Target, HNS binding protein: MTEQQELTLALDTLNLEAHTMTHQFKVEFTFTCVSSAEEIAELIGHIHEVVTEPADSGRFTVEQRIFCKLALQAGEKEGIEGVVREALRFNIRKGMPEALKGEIPDCWKHSPFKVVAL

Starting design, a 92-residue minibinder: NILFSFEMETEEGTEVMLYVYEEDGETLYYISVKYYEDDEDGDGKLKEVTLSAIAKNAKEFLEIIKELKNSKIDKKVVDKLIKIAEKLVAEQ

Modelled complex:
Amino acid sequence: MTEQQELTLALDTLNLEAHTMTHQFKVEFTFTCVSSAEEIAELIGHIHEVVTEPADSGRFTVEQRIFCKLALQAGEKEGIEGVVREALRFNIRKGMPEALKGEIPDCWKHSPFKVVAL
Amino acid sequence: NILFSFEMETEEGTEVMLYVYEEDGETLYYISVKYYEDDEDGDGKLKEVTLSAIAKNAKEFLEIIKELKNSKIDKKVVDKLIKIAEKLVAEQ
Repeated sequence: MTEQQELTLALDTLNLEAHTMTHQFKVEFTFTCVSSAEEIAELIGHIHEVVTEPADSGRFTVEQRIFCKLALQAGEKEGIEGVVREALRFNIRKGMPEALKGEIPDCWKHSPFKVVAL
Repeated sequence: NILFSFEMETEEGTEVMLYVYEEDGETLYYISVKYYEDDEDGDGKLKEVTLSAIAKNAKEFLEIIKELKNSKIDKKVVDKLIKIAEKLVAEQ
């Protein structure tokens, strides 16, 4: 029996032992965000628009209104830096799952993105 | 104005967002839970499920949270949410 024939037989044996398996992995990485003054001004304008819009207008979701309130709350303690940080954290947390759609197999389950400011 | 916030993400893919906030002179209680469950087709694909609700008081909110026991959400997550809701009732 050749070395190649022995490898083929071993692979066939492994295939006969195949069953449903679950493996879990943790992935961590760091983003660096550089925001221009113009981008920050647009963000502030959007937050103002969301929080001044009547809640019953239906223009913005409950979640959008909550996250803008959270950003402003951070701003009360930390100024503009807190507002931008919380807005970016929310945008990354919500945007990363959307960016993965179509890029990984549908059977790959991922946790929600845990976004922590350094 | 946000009066209370709790966010939780599990490695199993459960996302919890719980907020108590003021809006239009009212105090509102928001819960959102996203989780995955197996597709009934058995093809190994996962289906994302989202459960969300708003309540106008802490007692009503606790009852909504207790109904999560009937879902496929991890019992440890549900138990933690119930404890939080019970504290909110006590502080109301």

The starting design laid its four strands across a site with three kinds of surface. One helical stretch of the target offered nonpolar Val62, Ile66 and Leu70, with Arg65 and Lys69 alongside. Another carried positively charged Arg89, Arg93 and Lys94. The rest was mainly a loop running from Asp106 to Lys114. All structures and binding effects here were computed, not measured, and may be mistaken.

## Variant 1: Glu7Ala/Glu23Pro

In the starting design, binder Glu7 formed salt bridges with target Arg89 and Arg93, while binder Glu23 lay against target Ala55 and paired with Arg65. With Glu7Ala/Glu23Pro in place, predicted binding fell sharply, and the starting design remained the running best.

The variant could not be placed reliably on the target. Both substitutions removed an acid that had paired with arginine, and proline, lacking a backbone NH, may also have disturbed the second strand. Their effects could not be separated.

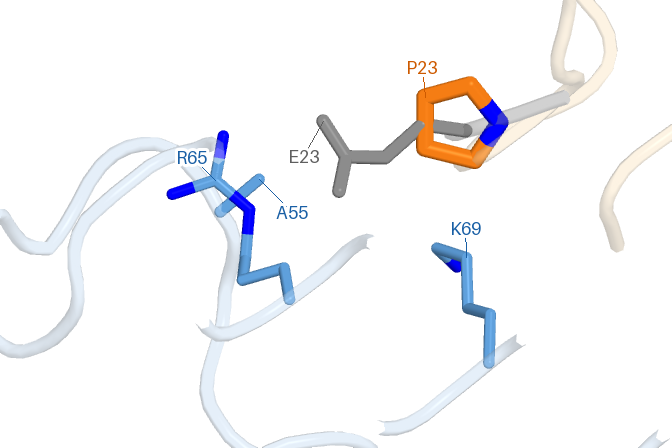
Glu23Pro, laid onto the earlier design's pose, with the old side chain gray, the new one orange, and target Ala55, Arg65 and Lys69 blue. The close-ups each come from a single predicted structure, whose polar contacts are dashed; the text follows the consensus of the predictions, so the two can differ.

## Variant 2: Leu46Phe

Leu46, on the binder's fourth strand, touched target Lys109. For this binder, Leu46Phe was predicted to help binding, and the variant became the running best.

The phenylalanine kept the Lys109 contact and also reached target Cys107. Its broad, flat ring probably covered more of the loop than leucine could.

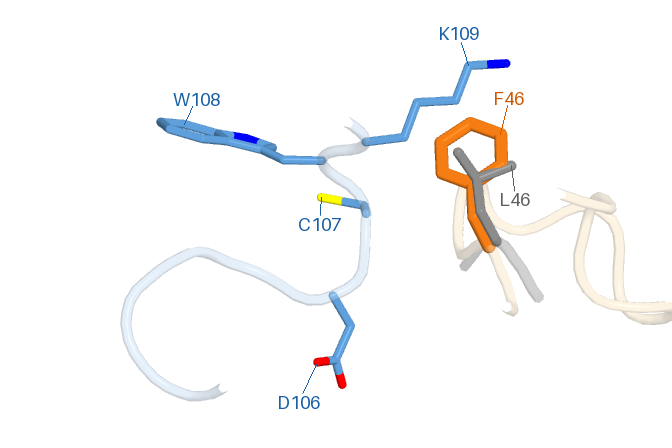
Leu46Phe beside target Asp106, Cys107, Trp108 and Lys109.

## Variant 3: Glu9Asp

Binder Glu9, on the first strand, formed a salt bridge with target Arg93 and rested against Pro112. Computed affinity following Glu9Asp turned out higher, and the substitution was carried forward.

Aspartate kept the same partners, and farther away binder Phe46 gained contact with target Trp108. The shorter acid may have held its salt bridge with less loss of flexibility, though the local contacts did not explain the gain.

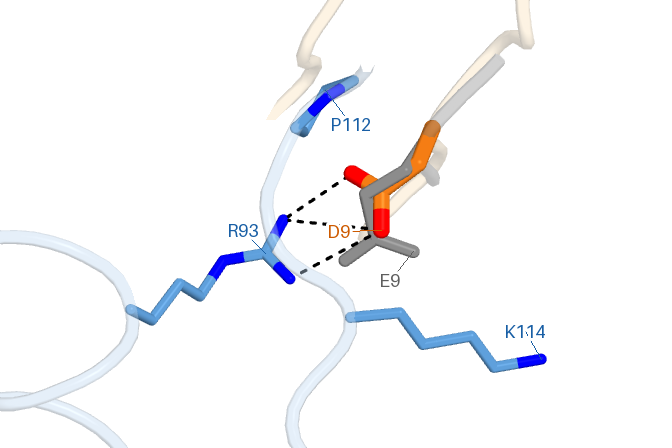
Glu9Asp with target Arg93, Pro112 and Lys114.

## Variant 4: Tyr19Trp

Tyr19, on the binder's second strand, sat against target Ile66 and Leu70. When Tyr19Trp was modeled, the complex was strongly destabilized, so tyrosine stayed.

Tryptophan still met target Ile66 but traded Leu70 for Glu63 and Phe67. Binder Ile2 gained contact with target Ile66 but lost its backbone hydrogen bond to Gln73, and binder Met17 and Tyr21 came away from target Arg93 and Lys69, respectively. The larger ring seemed to unsettle its neighbors' fit.

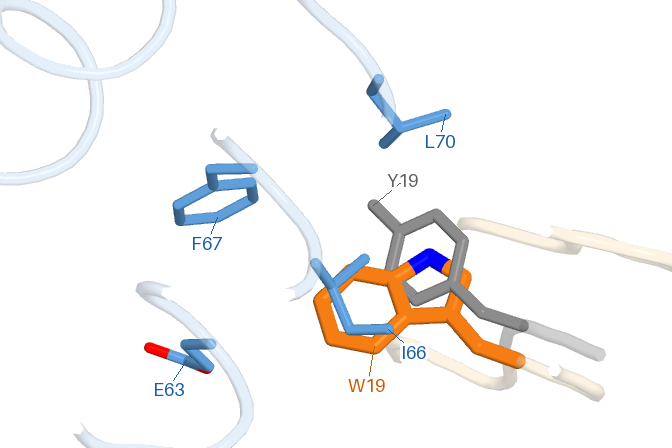
Tyr19Trp with target Glu63, Ile66, Phe67 and Leu70.

## Variant 5: Tyr21Gly

Farther along that strand, binder Tyr21 leaned on target Ile66 and Lys69. With Tyr21Gly in place, predicted binding fell steeply, and the running best was unchanged.

No dependable bound arrangement emerged. Glycine removed the whole side chain and is a poor strand former, so both lost packing and a looser backbone were plausible causes.

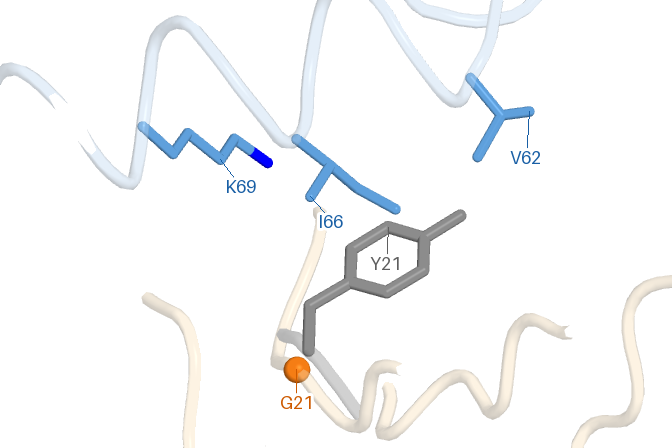
Tyr21Gly with target Val62, Ile66 and Lys69.

## Variant 6: Phe46Met

Binder Phe46 lay across target Cys107, Trp108 and Lys109, its backbone hydrogen-bonded to that of Asp106. Phe46Met was predicted to hinder binding and was not kept.

Methionine reached only target Lys109, and neighboring binder Lys45 lost its packing against target Asp106. Like leucine before it, methionine was nonpolar but covered less of the loop, suggesting that the ring's shape mattered.

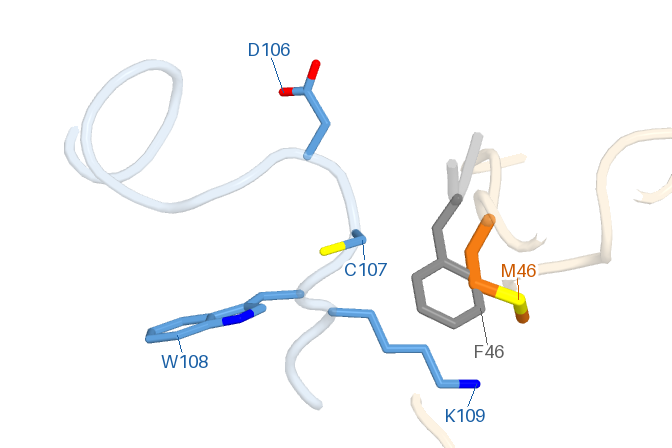
Phe46Met beside target Asp106, Cys107, Trp108 and Lys109.

## Variant 7: Glu12Lys

Glu12, in a binder loop, only grazed target Gln24 and Lys109. Computed affinity following Glu12Lys turned out lower, and glutamate was retained.

The lysine made glancing contact with target Lys109, while binder Phe46 lost its contact with target Trp108. A positive charge near Lys109 may have been unfavorable, but such faint contacts offered little evidence.

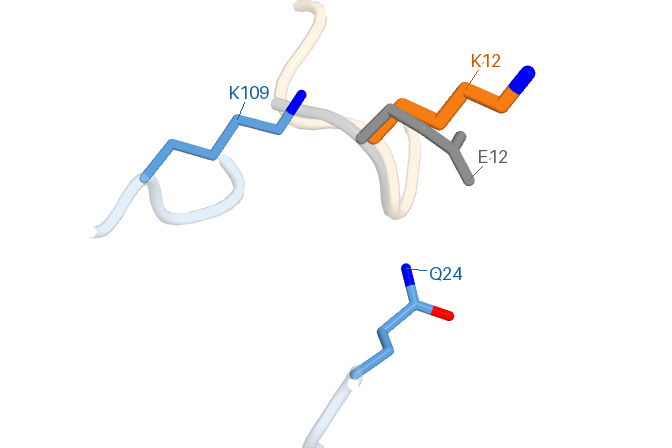
Glu12Lys with target Gln24 and Lys109.

## Variant 8: Glu12Tyr

The same binder glutamate, at the fringe of target Gln24 and Lys109, was changed to tyrosine. When Glu12Tyr was modeled, the complex was destabilized, and the running best stood.

Tyrosine brushed the same residues, while binder Glu15 and Met17 lost their interactions with target Lys94. Since both a positive and a neutral replacement had fared worse, the negative charge itself may have been useful near this basic surface.

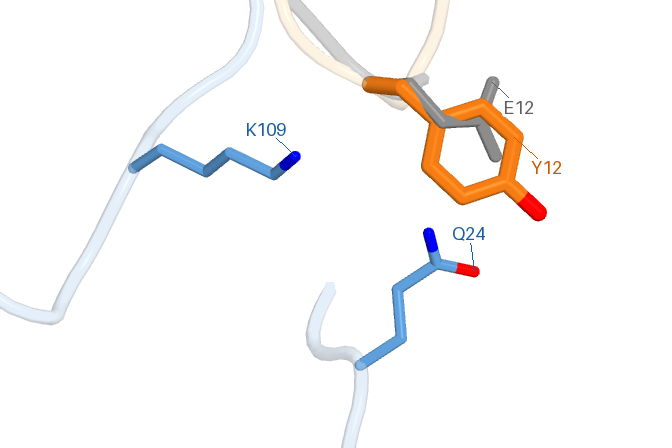
Glu12Tyr with target Gln24 and Lys109.

## Variant 9: Glu23Tyr

In the running best, binder Glu23 touched target Ala55 and formed salt bridges with Arg65 and Lys69. With Glu23Tyr in place, predicted binding fell, and the substitution was dropped.

Tyrosine lay against target Ala55 and hydrogen-bonded to its backbone, but the salt bridges disappeared, as did the contact of binder Tyr21 with target Lys69. New contacts from binder Ile2 and Glu22 apparently did not repay the lost charge pairing.

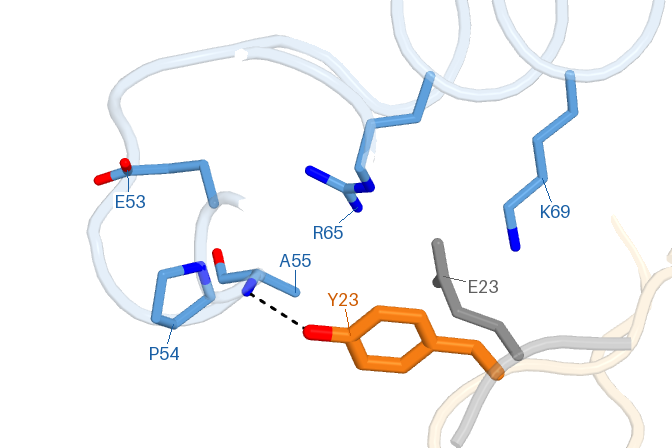
Glu23Tyr with target Glu53, Pro54, Ala55, Arg65 and Lys69.

## Variant 10: Val33Ile/Phe46Leu

Binder Val33, on the third strand, had no lasting contact with the target, whereas Phe46 engaged the target loop from Asp106 to Lys109. For this binder, Val33Ile/Phe46Leu was predicted to hinder binding severely, and neither substitution was kept.

Ile33 likewise found no partner, and Leu46 touched only target Lys109. Binder Lys45 lost its packing against target Asp106, and binder Glu15 and Met17 lost interactions with target Lys94. Variant 2 suggested that losing the ring was part of the cost, but Val33Ile may have added to it.

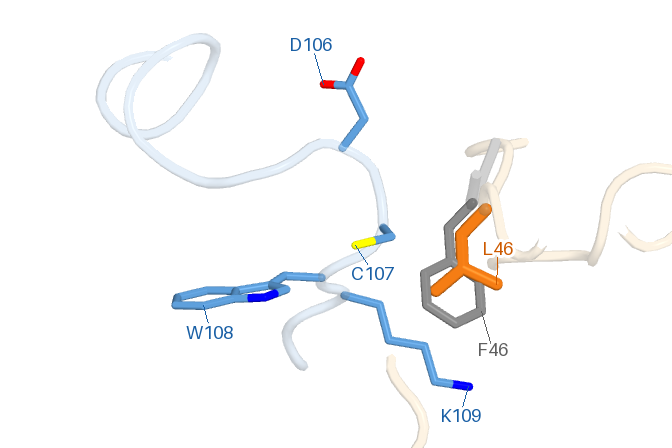
Phe46Leu beside target Asp106, Cys107, Trp108 and Lys109.

## Variant 11: Tyr36Trp/Ile54Val

Binder Tyr36, on the third strand, rested on target Lys109, and binder Ile54, on the fourth, met target Val62. Computed affinity following Tyr36Trp/Ile54Val turned out higher, and both substitutions entered the running best.

Tryptophan kept the Lys109 contact, extended to target His110 and hydrogen-bonded to its backbone. Valine still met Val62. The added hold on the loop made tryptophan the likelier contributor, but neither substitution was tried alone.

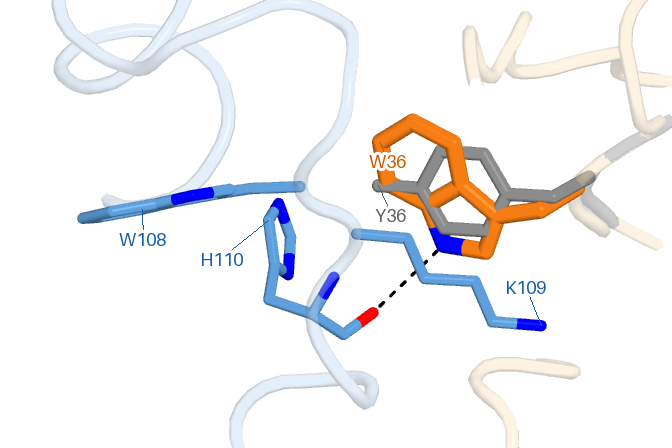
Tyr36Trp with target Trp108, Lys109 and His110.

## Variant 12: Met17Asp

Binder Met17, on the second strand, lay against target Arg93 and Lys94. When Met17Asp was modeled, the complex was stabilized, and this variant became the running best.

Aspartate formed salt bridges with both residues, although it sat near the like charge of target Glu63. Binder Glu7 and Glu11 gained salt bridges to target Arg89 and Lys26, respectively, while binder Glu15 lost its bridge to target Arg93. Binder Lys34 also no longer sat close to target Lys94. Better charge matching probably outweighed the costs.

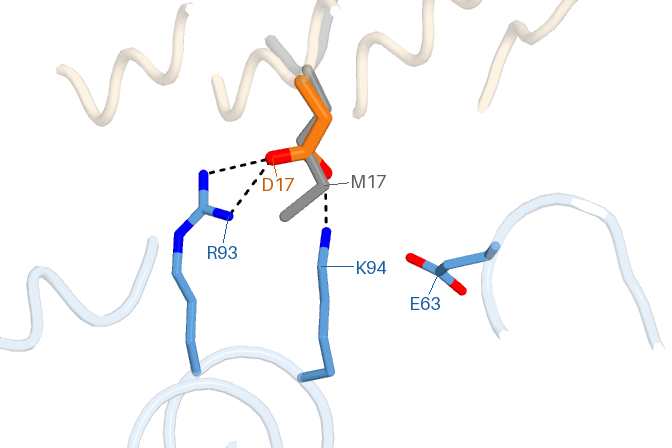
Met17Asp with target Glu63, Arg93 and Lys94.

## Variant 13: Glu48Asn

Binder Glu48, on the fourth strand, paired with target Lys101 but also lay near target Glu98. With Glu48Asn in place, predicted binding stayed about level, and the running best kept glutamate.

Asparagine made no persistent contact with the target. An attraction and a repulsion had been removed together and may have roughly canceled.

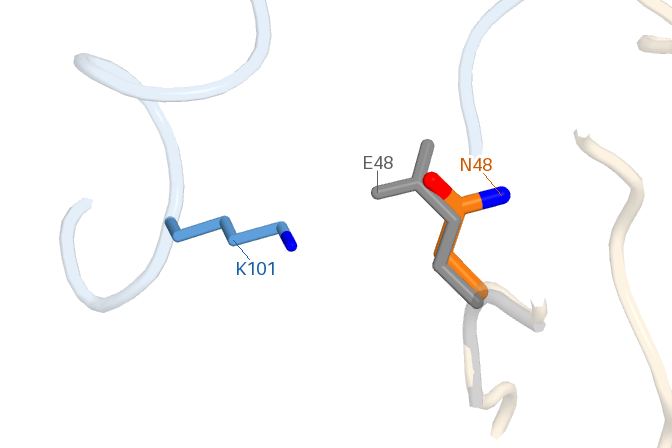
Glu48Asn with target Lys101.

## Variant 14: Ile2Val

Binder Ile2, on the first strand, touched target Lys69 and Leu70 and made a backbone hydrogen bond to Gln73. Ile2Val was predicted to be roughly binding-neutral and was not carried forward.

Valine preserved all of these interactions, and binder Tyr19 gained contact with target Phe67. Isoleucine's extra carbon appeared to matter little here.

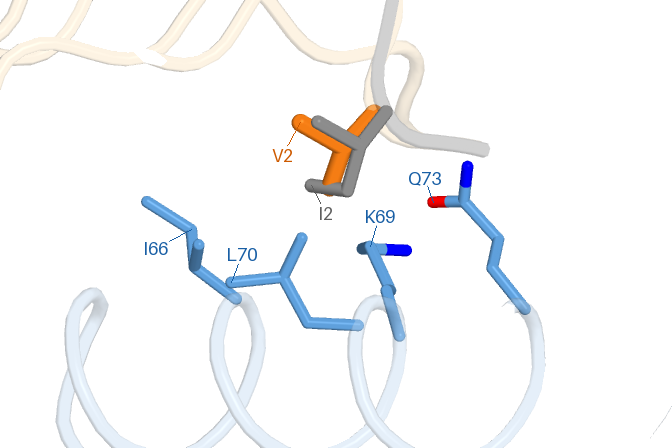
Ile2Val with target Ile66, Lys69, Leu70 and Gln73.

## Variant 15: Glu15Asn/Glu23Asp

On the second strand, binder Glu15 lay against target Arg93 and Pro112 and paired with Lys94. Binder Glu23 rested on target Ala55 and Arg65, with salt bridges to Arg65 and Lys69. Computed affinity following Glu15Asn/Glu23Asp turned out lower, so both glutamates stayed.

Asn15 still touched target Pro112 but left Arg93 and offered Lys94 only a hydrogen bond. Asp23 kept its salt bridges without the packing, although binder Asp24 gained a hydrogen bond to the backbone of target Ala55. Lost charge at 15, shorter reach at either position, or both could have been responsible.

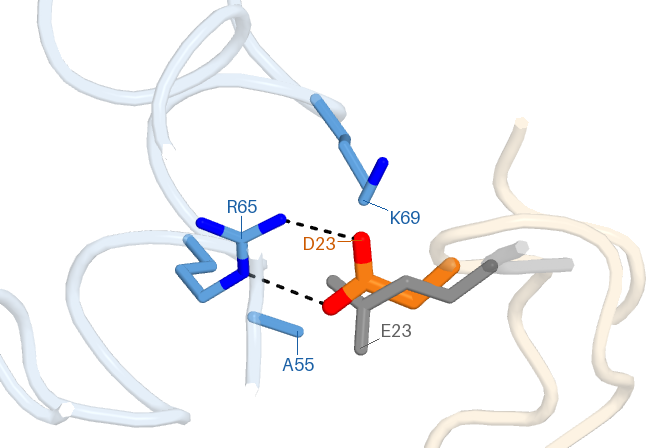
Glu23Asp with target Ala55, Arg65 and Lys69.

## Variant 16: Ser52Lys

Binder Ser52, on the fourth strand, had no consistent partner on the target. When Ser52Lys was modeled, the complex was stabilized, and the variant became the running best.

Lysine lay along target Glu63 and formed a salt bridge with it, and binder Tyr30 gained packing and a hydrogen bond there too. Binder Asp17 and Glu48 were no longer close to the like charges of target Glu63 and Glu98. The long, positive side chain probably satisfied an acid that serine could not reach.

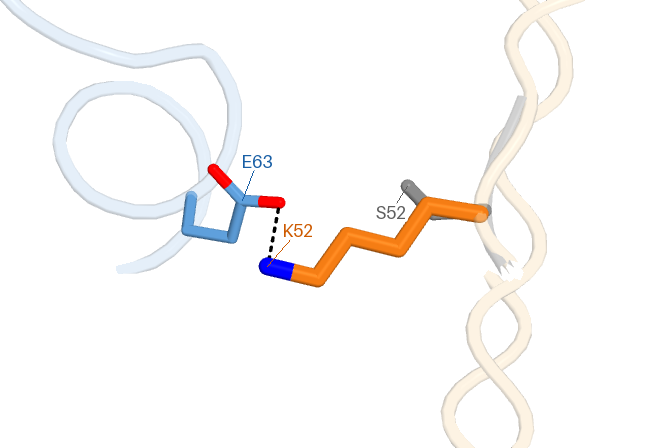
Ser52Lys with target Glu63.

## Variant 17: Glu15Asp/Lys34Met

Binder Glu15 still contacted target Arg93, Lys94 and Pro112, while binder Lys34, on the third strand, only skimmed target Glu98. With Glu15Asp/Lys34Met in place, predicted binding fell, and neither substitution was kept.

Asp15 formed salt bridges with target Arg93 and Lys94 and stayed against Pro112, while Met34 made no lasting contact. However, target Arg93 lost its packing with binder Glu7, its salt bridge with Asp9 and its hydrogen bond to the Val16 backbone. Asp15 may have drawn the arginine away from these partners, though an effect of Lys34Met could not be excluded.

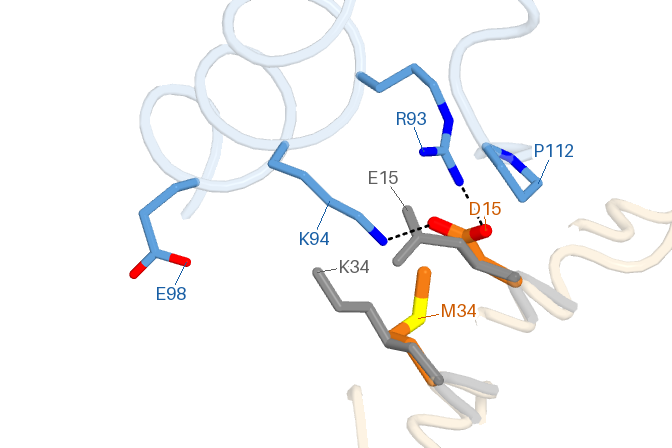
Glu15Asp/Lys34Met with target Arg93, Lys94, Glu98 and Pro112.

## The best design and what the target favored

Variant 16 was the best design overall: NILFSFEMDTEEGTEVDLYVYEEDGETLYYISVKYWEDDEDGDGKFKEVTLKAVAKNAKEFLEIIKELKNSKIDKKVVDKLIKIAEKLVAEQ

It carried Glu9Asp/Met17Asp/Tyr36Trp/Leu46Phe/Ser52Lys/Ile54Val and was predicted to bind far better than the starting design, with a confidently modeled interface.

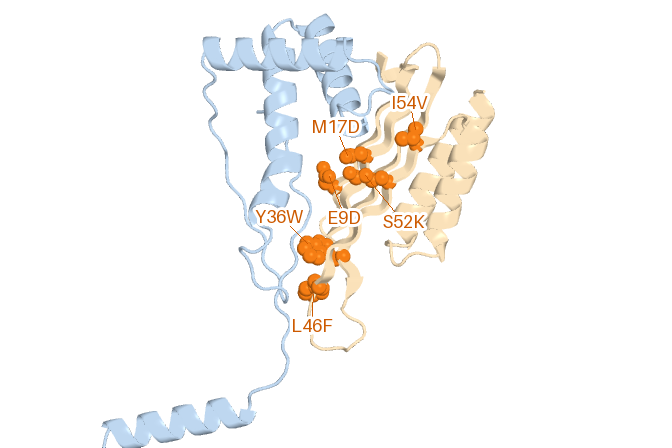
The whole final complex, with the target pale blue, the binder pale orange and the side chains that differ from the start as orange spheres.

Opposite target Arg89, Arg93 and Lys94, the predictions favored acids at binder positions 7, 9, 15 and 17. Aspartate was preferred at 9 and 17, while the glutamates at 7 and 15 were only ever replaced alongside another substitution. Charge matching was local: binder Glu23 suited target Arg65 and Lys69, but target Glu63 called for a positive partner, binder Lys52.

Aromatic side chains carried much of the rest. Binder Phe46 and Trp36 covered the target loop from Asp106 to His110, though the tryptophan's benefit was never separated from Ile54Val. Binder Tyr19, Tyr21 and Tyr30 gathered around target Ile66, flanked by aliphatic residues at binder positions 2 and 54, where valine was tolerated.

The predictions argued against enlarging binder Tyr19 to tryptophan, stripping the side chain from Tyr21, replacing Phe46 with leucine or methionine, and giving up the acid at position 23 or even at peripheral position 12.